Changing a nanobody against an Agrobacterium DUF7352 protein

The starting design is a 126-residue nanobody with no well-defined position on its target, a DUF7352 domain-containing protein from Agrobacterium. All structures here, and every gain or loss in binding, come from computation and have not been checked by experiment.

Target: MAIAVHKQSIDLNKDVQSDSTVTLKLPPWSEILAIAEQEVGSGRLAVWYRCNPGLPSDCDRTIHVVGIGHPCPPKVKARYISTILLHGGSLVLHFFEEAA

Starting nanobody: EVQLLESGGGLVQAGDSLRLSCAASGRTFVLSRMGWFRQAPGKEREFVAAIEIFGPSTYYADSVKGRFTISRDNAKNTVYLQMNSLKPEDTAIYYCAARTRNTDSTTMKPSEVDYWGQGTQVTVSS

A model of the two together, with the target as the first chain:
Amino acid sequence: MAIAVHKQSIDLNKDVQSDSTVTLKLPPWSEILAIAEQEVGSGRLAVWYRCNPGLPSDCDRTIHVVGIGHPCPPKVKARYISTILLHGGSLVLHFFEEAA
Amino acid sequence: EVQLLESGGGLVQAGDSLRLSCAASGRTFVLSRMGWFRQAPGKEREFVAAIEIFGPSTYYADSVKGRFTISRDNAKNTVYLQMNSLKPEDTAIYYCAARTRNTDSTTMKPSEVDYWGQGTQVTVSS
């Protein structure tokens, strides 16, 4: 059993659906560690996760992107991941993973 | 920088429908709250409708609730205002607006707008 930290990308301009969600395909039993902007100002985010890289990336994981004052998923239905600041701090987004 | 260009205005009769479009160019359209404001002669510019970043949540002025629908097409960088059951009181210049920052406010005030369009005239005759 080999456990590694891997990365996938989210492009906020392309990958976020109109319901304010993103779906990632990860190996089974992966643990999402963090989401952050890897290059400041790019709008491209890195998602780091622990996984067994020998397993196929075929499990759908849904992430909610939540702004200030917006409805967010209840704690029992979602797990907080990260908060990122964009546009020099004037835009704040919170990321929650939907519970299985 | 965001540049906004409205279209779809015109002269219609009361009870008619009209759809306004606002084409956005520049970066971060998807990361902008988009909205429509209007200004009748002799009046202040007033809020009509807003749609959040990405597009799940919408907000409307009471005077248009149930008649107007805001939507966005993120692939086309375009926001729409579908205006049904138009009344003479809806006569105004309609402005597209973008706010690229968030605050703790759920409404969109003119002072919070970062980018304005040029406006498109809507005239509703009785």

Residues are numbered sequentially along each chain, not by an antibody scheme. Every change is in the nanobody's binding loops, CDR1 to CDR3. Each variant is compared with its parent, the best design so far, and its changes carry forward only if it becomes the new parent.

Variant 1. P56S in CDR2 accompanies N102Q and D104Y in CDR3; none of the old residues has a reliable contact. Predicted binding is about unchanged. The nanobody still has no settled position, and the starting design remains the parent.

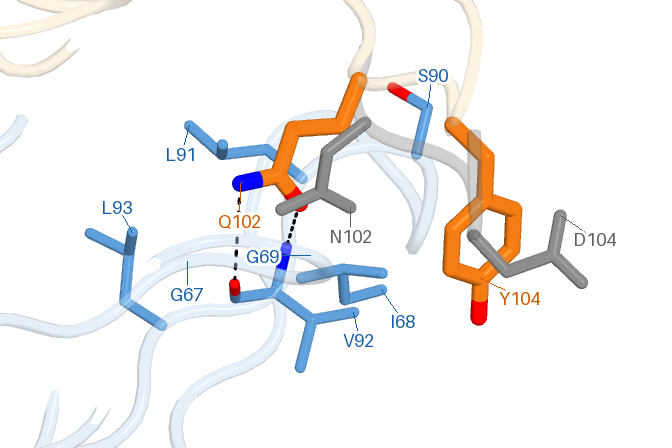
N102Q and D104Y with target Ile68, Gly69 and Ser90 to Leu93; in the close-ups, old side chains are gray, new ones orange and target residues blue. Throughout, dashed lines are the polar contacts of just the one model drawn; some don't hold up in repeat predictions, and the text doesn't count them.

Variant 2. V30K, Y59R and N102Y add two positive charges and an aromatic ring at positions with no known partners. The variant is predicted to bind more weakly. With its placement uncertain, no contact explains why.

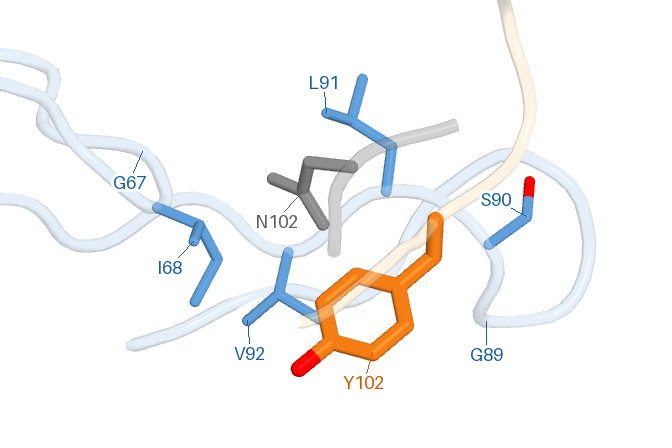
N102Y with target Gly67, Ile68 and Gly89 to Val92.

Variant 3. F54Q and Y59T remove two rings from CDR2, and T103A removes a hydroxyl from CDR3, all without established contacts. This is a poorer predicted binder, and it too lacks a clear binding site.

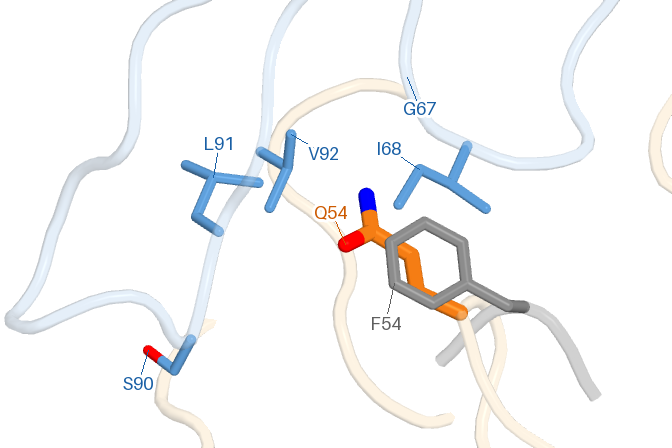
F54Q, with the parent laid onto the variant's pose, and target Gly67, Ile68 and Ser90 to Val92.

Variant 4. I53F, T100V and R101F put a ring in CDR2 and make CDR3 more hydrophobic, again where no partners are defined. Predicted binding stays roughly level. The added nonpolar surface does not anchor the nanobody, and the parent is kept.

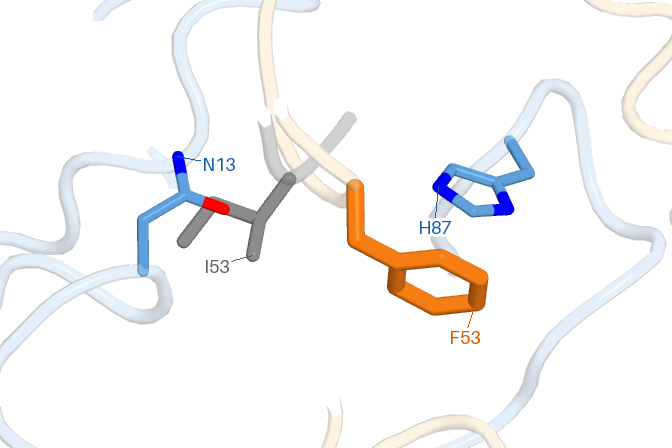
I53F, with the parent laid onto the variant's pose, and target Asn13 and His87.

Variant 5. L31I, I53K, S57P and N102D touch all three loops, introducing two charges and a rigid proline at residues with no assigned contacts. They are predicted to destabilize the complex. The orientation stays unresolved, so the cause is unknown.

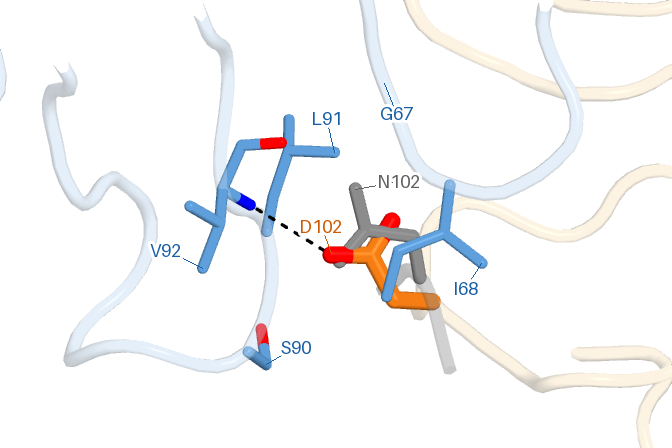
N102D with target Gly67, Ile68 and Ser90 to Val92.

Variant 6. T28K, V30T, R33K and N102K introduce three lysines and a threonine where the parent has no dependable contacts. Weaker binding is predicted, and no convincing interface forms.

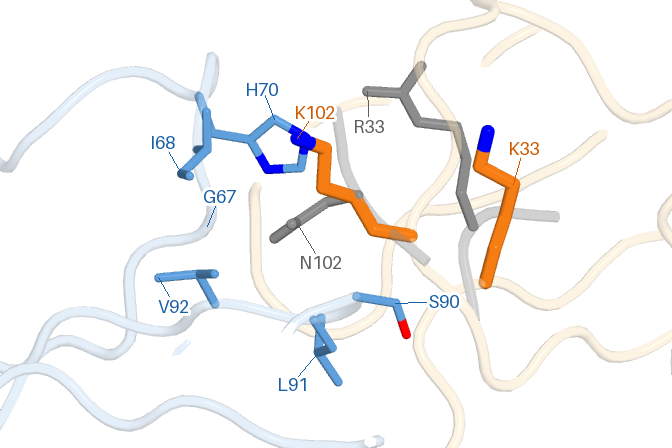
N102K and R33K with target Ile68, His70 and Ser90 to Val92.

Variant 7. T28L, F54L and R101L place a leucine in each loop, replacing residues whose partners are unknown. The result is a poorer predicted binder. As in variant 4, extra hydrophobic side chains fail to fix a position.

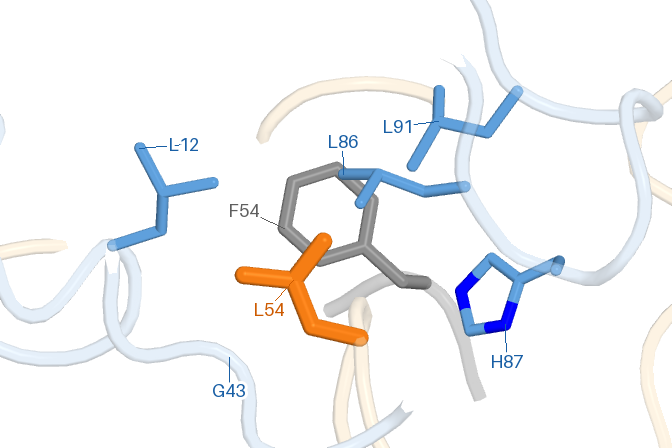
F54L, with the parent laid onto the variant's pose, and target Leu12, Leu86, His87 and Leu91.

Variant 8. L31T, T100D, R101I and D104V alter CDR1 and rearrange the charges of CDR3, still without defined contacts. The nanobody is predicted to bind more weakly, and its placement is too uncertain to suggest a reason.

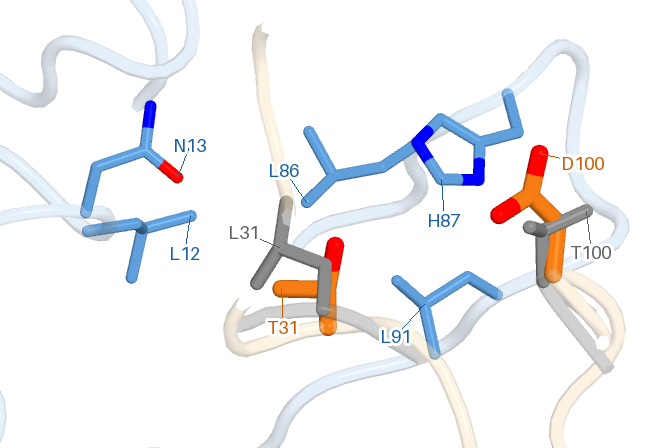
L31T and T100D with target Leu12, Asn13, Leu86, His87 and Leu91.

Variant 9. V30I and G55A each add one carbon, while N102D and D104Y move a negative charge along CDR3 and add a ring. None of the old residues has a known partner. The variant is predicted to bind more tightly and becomes the parent.

A defined interface now appears. Ile30 packs against target Leu12, Gly43, Leu86 and Leu91, and its backbone hydrogen-bonds to target His87. Ala55 rests on target His70, with a backbone hydrogen bond to target Ser20. Asp102 lies against target Ile68 and Leu91, pairs backbone to backbone with target Ser90, and hydrogen-bonds to the backbone of target Val92. Tyr104 covers target Ile68 and Gly69. Hydrophobic packing and backbone bonds probably cooperate to hold the loops. N102D and D104Y each appeared earlier without a gain, so the credit belongs to the combination.

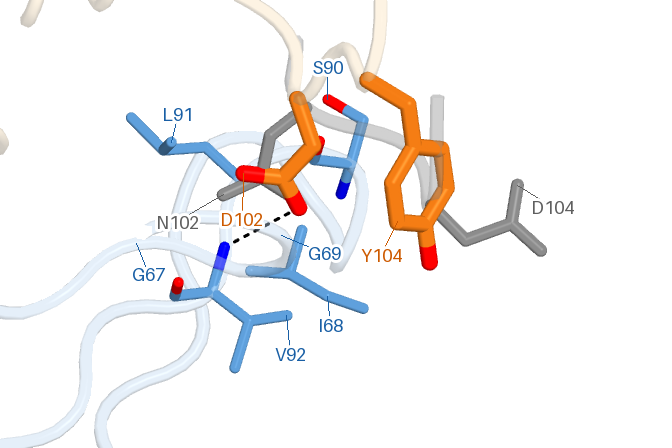
N102D and D104Y with target Gly67 to Gly69 and Ser90 to Val92.

Variant 10. The changes are F54G, A55F, T103N and Y104K. In the parent, Phe54 packs against target Leu12, Val16, Val65 and Leu93; Ala55 and, lightly, Thr103 touch target His70; and Tyr104 covers target Ile68 and Gly69. Much weaker binding is predicted. The defined pose disappears, plausibly because glycine leaves the hydrophobic patch bare, though the other changes may contribute.

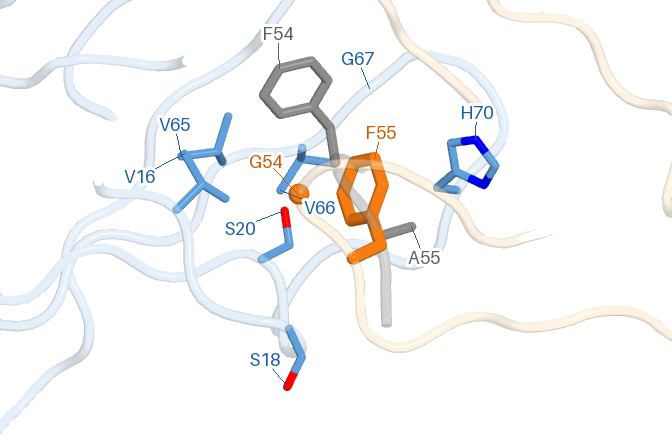
F54G and A55F, laid onto the parent's pose, with target Val16, Ser20, Val65 and His70.

Variant 11. S32A, A55I and R101E replace residues that lean on target Leu91, His70 and Ser90, respectively. They are predicted to destabilize the complex greatly, and the pose is lost. Branched isoleucine may crowd the space alanine occupies, or the charge reversal may disturb CDR3.

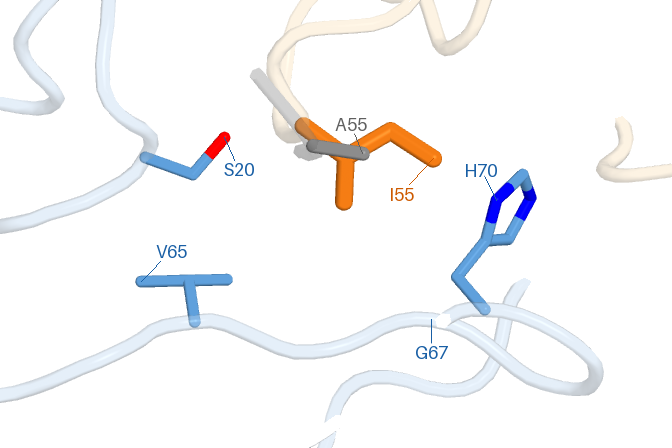
A55I with target Ser20, Val65, Gly67 and His70.

Variant 12. P56I, Y59Q and D102Y alter a proline resting on target Asp19, a tyrosine grazing target His70, and the aspartate bonded to target Ser90 and Val92. This is a far poorer predicted binder, with no settled position. A bulky ring probably cannot reproduce aspartate's close fit against the target backbone.

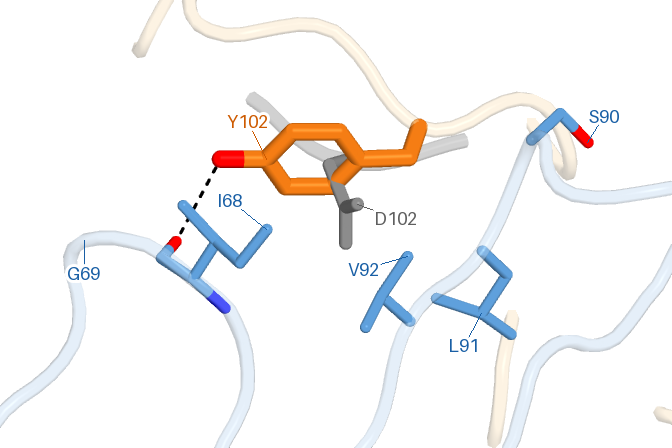
D102Y with target Ile68, Gly69 and Ser90 to Val92.

Variant 13. The changes are F29Y, S32I, F54M and D102N. Phe29 brushes target Asn13 and His87, Ser32 meets target Leu91, Phe54 covers the hydrophobic patch, and Asp102 bonds to the target backbone. The variant is predicted to bind far more weakly, and its contacts become undefined. Flexible methionine may fill the patch less well, and asparagine lacks the charge that may strengthen the bond to target Val92.

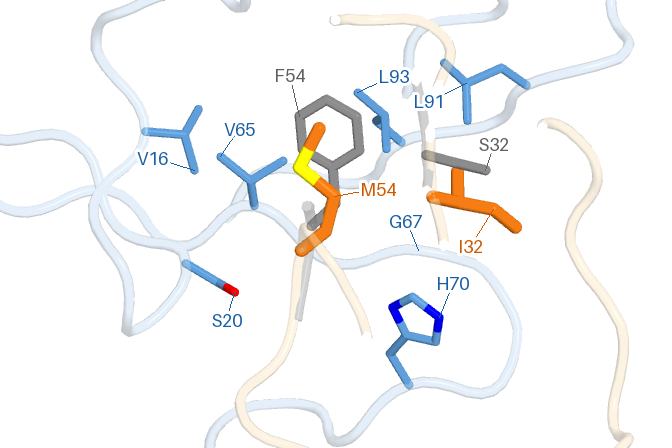
F54M and S32I with target Val16, Val65, Leu91 and Leu93.

Variant 14. T28W, I30L, S32D and I53V affect Thr28 on target Ser42, Ile30 among the target leucines, Ser32 on target Leu91, and Ile53, which skims target Val16 and Ser20. Strong destabilization of the complex is predicted, and no clear pose survives. A charge beside target Leu91 could be costly, as could different branching at binder position 30.

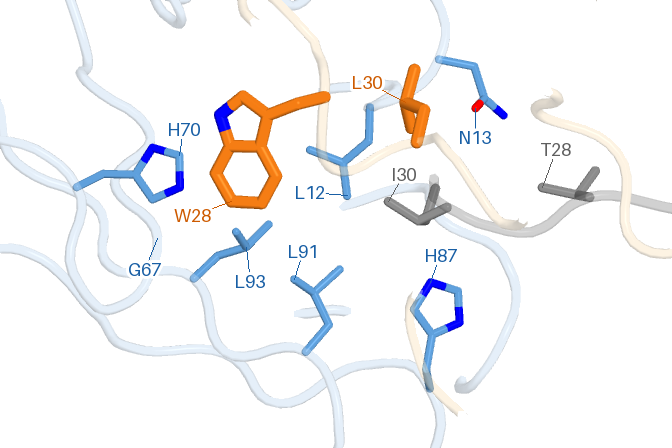
I30L and T28W with target Leu12, Asn13, His87 and Leu91.

Variant 15. I30S, F54W, A55G and Y104P alter both residues that pack on target Leu12, along with those on target His70 and Gly69. A much poorer predicted binder results, without a reliable orientation. Serine gives up hydrophobic bulk and tryptophan may be too large, but their effects cannot be separated from the rest.

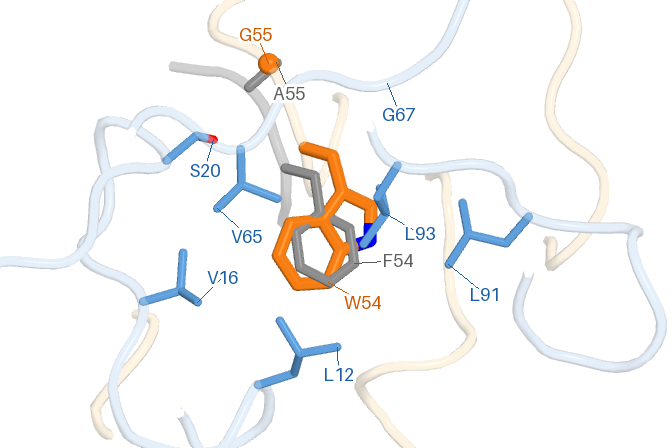
F54W and A55G with target Leu12, Val16, Ser20, Val65 and Leu93.

Variant 16. T28R, F29R and T106G replace Thr28 on target Ser42, Phe29 at the edge of target Asn13 and His87, and Thr106, which has no lasting contact. The variant is predicted to bind much more tightly and becomes the parent.

Arg28 forms a salt bridge with target Asp11, and Arg29 packs on target His87. Gly106 has no steady partner, but its flexibility may help CDR3 settle: Thr100 gains a backbone hydrogen bond to target His87, and Thr103 bonds to target His70 through both backbone and side chain. Tyr104 loses target Ile68, a cost the new polar contacts appear to outweigh.

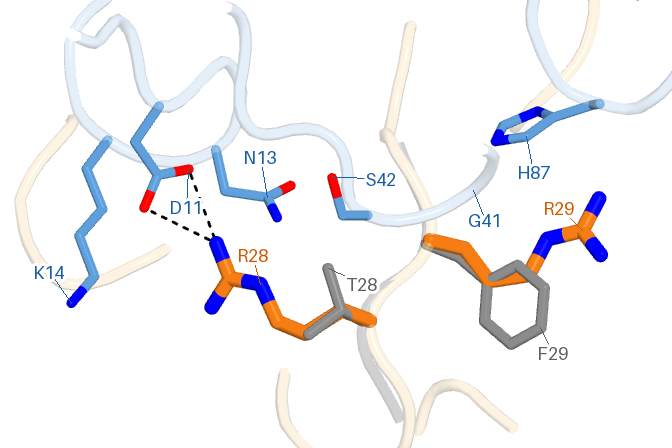
T28R and F29R with target Asp11, Asn13, Ser42 and His87.

Variant 17. I30V, F54L and S105A shrink three side chains. Ile30 sits among the target leucines, Phe54 now packs on target Val16, Val65 and Leu93, and Ser105 grazes target His70. Predicted binding is weaker, although the pose holds. Val30 keeps the same partners, Leu54 trades target Val65 for Leu91, and Ala105 has no steady contact. The backbones of Arg29 and Leu31 gain hydrogen bonds to target Asn13, but these apparently do not make up for the smaller side chains.

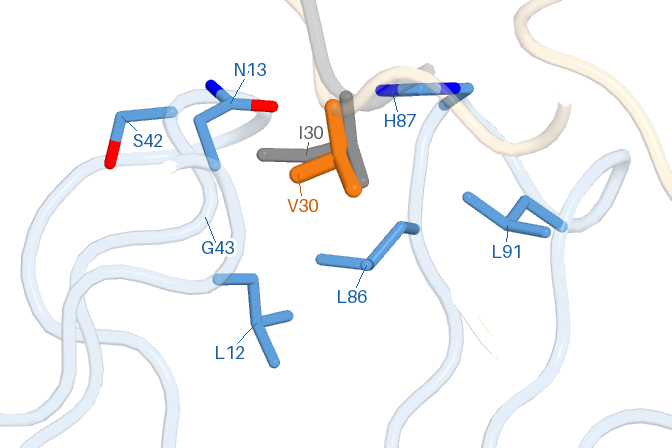
I30V with target Leu12, Gly43, Leu86, His87 and Leu91.

Variant 18. I30L, F54N and R101T change the same two hydrophobic residues and the arginine lying on target Ser90. They are predicted to destabilize the complex severely, and the nanobody loses its defined position. Polar asparagine is a likely mismatch for valine and leucine partners, though I30L also featured in variant 14 and may share the blame.

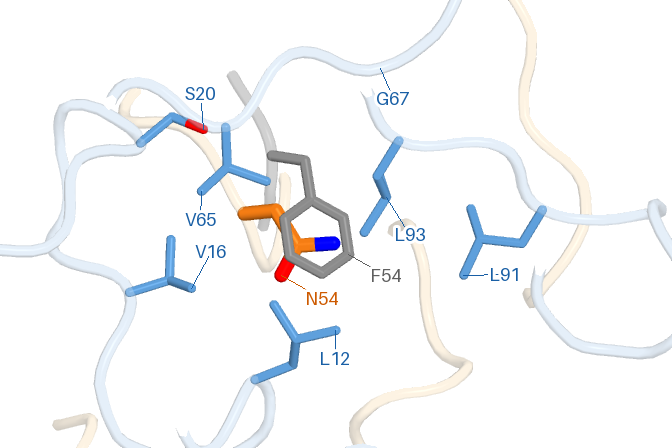
F54N, laid onto the parent's pose, with target Leu12, Val16, Val65 and Leu93.

Variant 19. L31H and R99L replace residues with no persistent target contact, while I53W enlarges one that only skims target Val16 and Ser20. This is a better predicted binder, and it becomes the parent.

His31 packs on target Asn13 and hydrogen-bonds to it through backbone and side chain. Trp53 packs on the same asparagine and bonds to its backbone. Both rings can donate hydrogen bonds, which probably suits this polar spot. Leu99 has no steady contact, while Phe54 regains target Leu12 and framework Asn74 now rests on target Lys14.

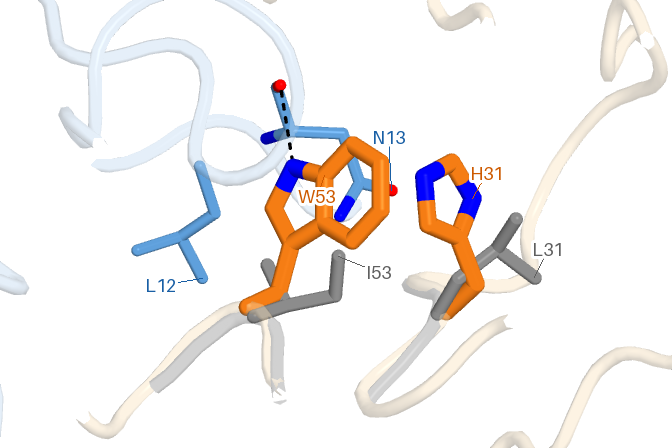
I53W and L31H with target Leu12 and Asn13.

Variant 19 is the best design overall, with a well-defined modelled interface and far tighter predicted binding than the start. It carries T28R, F29R, V30I, L31H, I53W, G55A, R99L, N102D, D104Y and T106G.

Final nanobody: EVQLLESGGGLVQAGDSLRLSCAASGRRRIHSRMGWFRQAPGKEREFVAAIEWFAPSTYYADSVKGRFTISRDNAKNTVYLQMNSLKPEDTAIYYCAALTRDTYSGTMKPSEVDYWGQGTQVTVSS

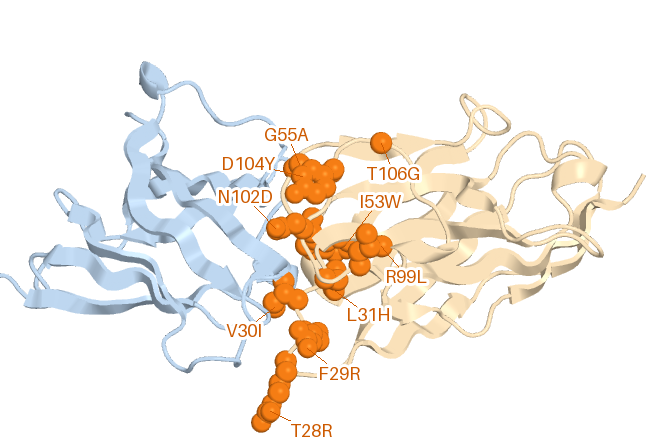
The final complex, with the target pale blue, the nanobody pale orange and side chains that differ from the start as orange spheres.

The predictions favor a hydrophobic center, with binder Ile30 against target Leu12 and Leu91, and binder Phe54 against target Leu12, Val16, Val65 and Leu93. Beside it, they favor small Ala55 on target His70, and Asp102 bonded to the backbone of target Ser90 and Val92, with Tyr104 over target Gly69.

Around that center, the predictions favor hydrogen bonds: His31 and Trp53 to target Asn13, Thr100 to target His87, Thr103 to target His70, and framework Arg72 and Asn74 to target Val16 and Gln17. Arg29 packs on target His87. The Arg28 salt bridge is not among the final contacts, so its importance is less certain.

Once the interface forms, the predictions disfavor shrinking, reshaping or adding polarity at binder positions 30 and 54, adding bulk at 55, and replacing Ser32, Arg101 or Asp102. Every variant combines several changes, so these preferences are inferences. The later gains come from keeping the center intact and adding contacts at its lightly used rim.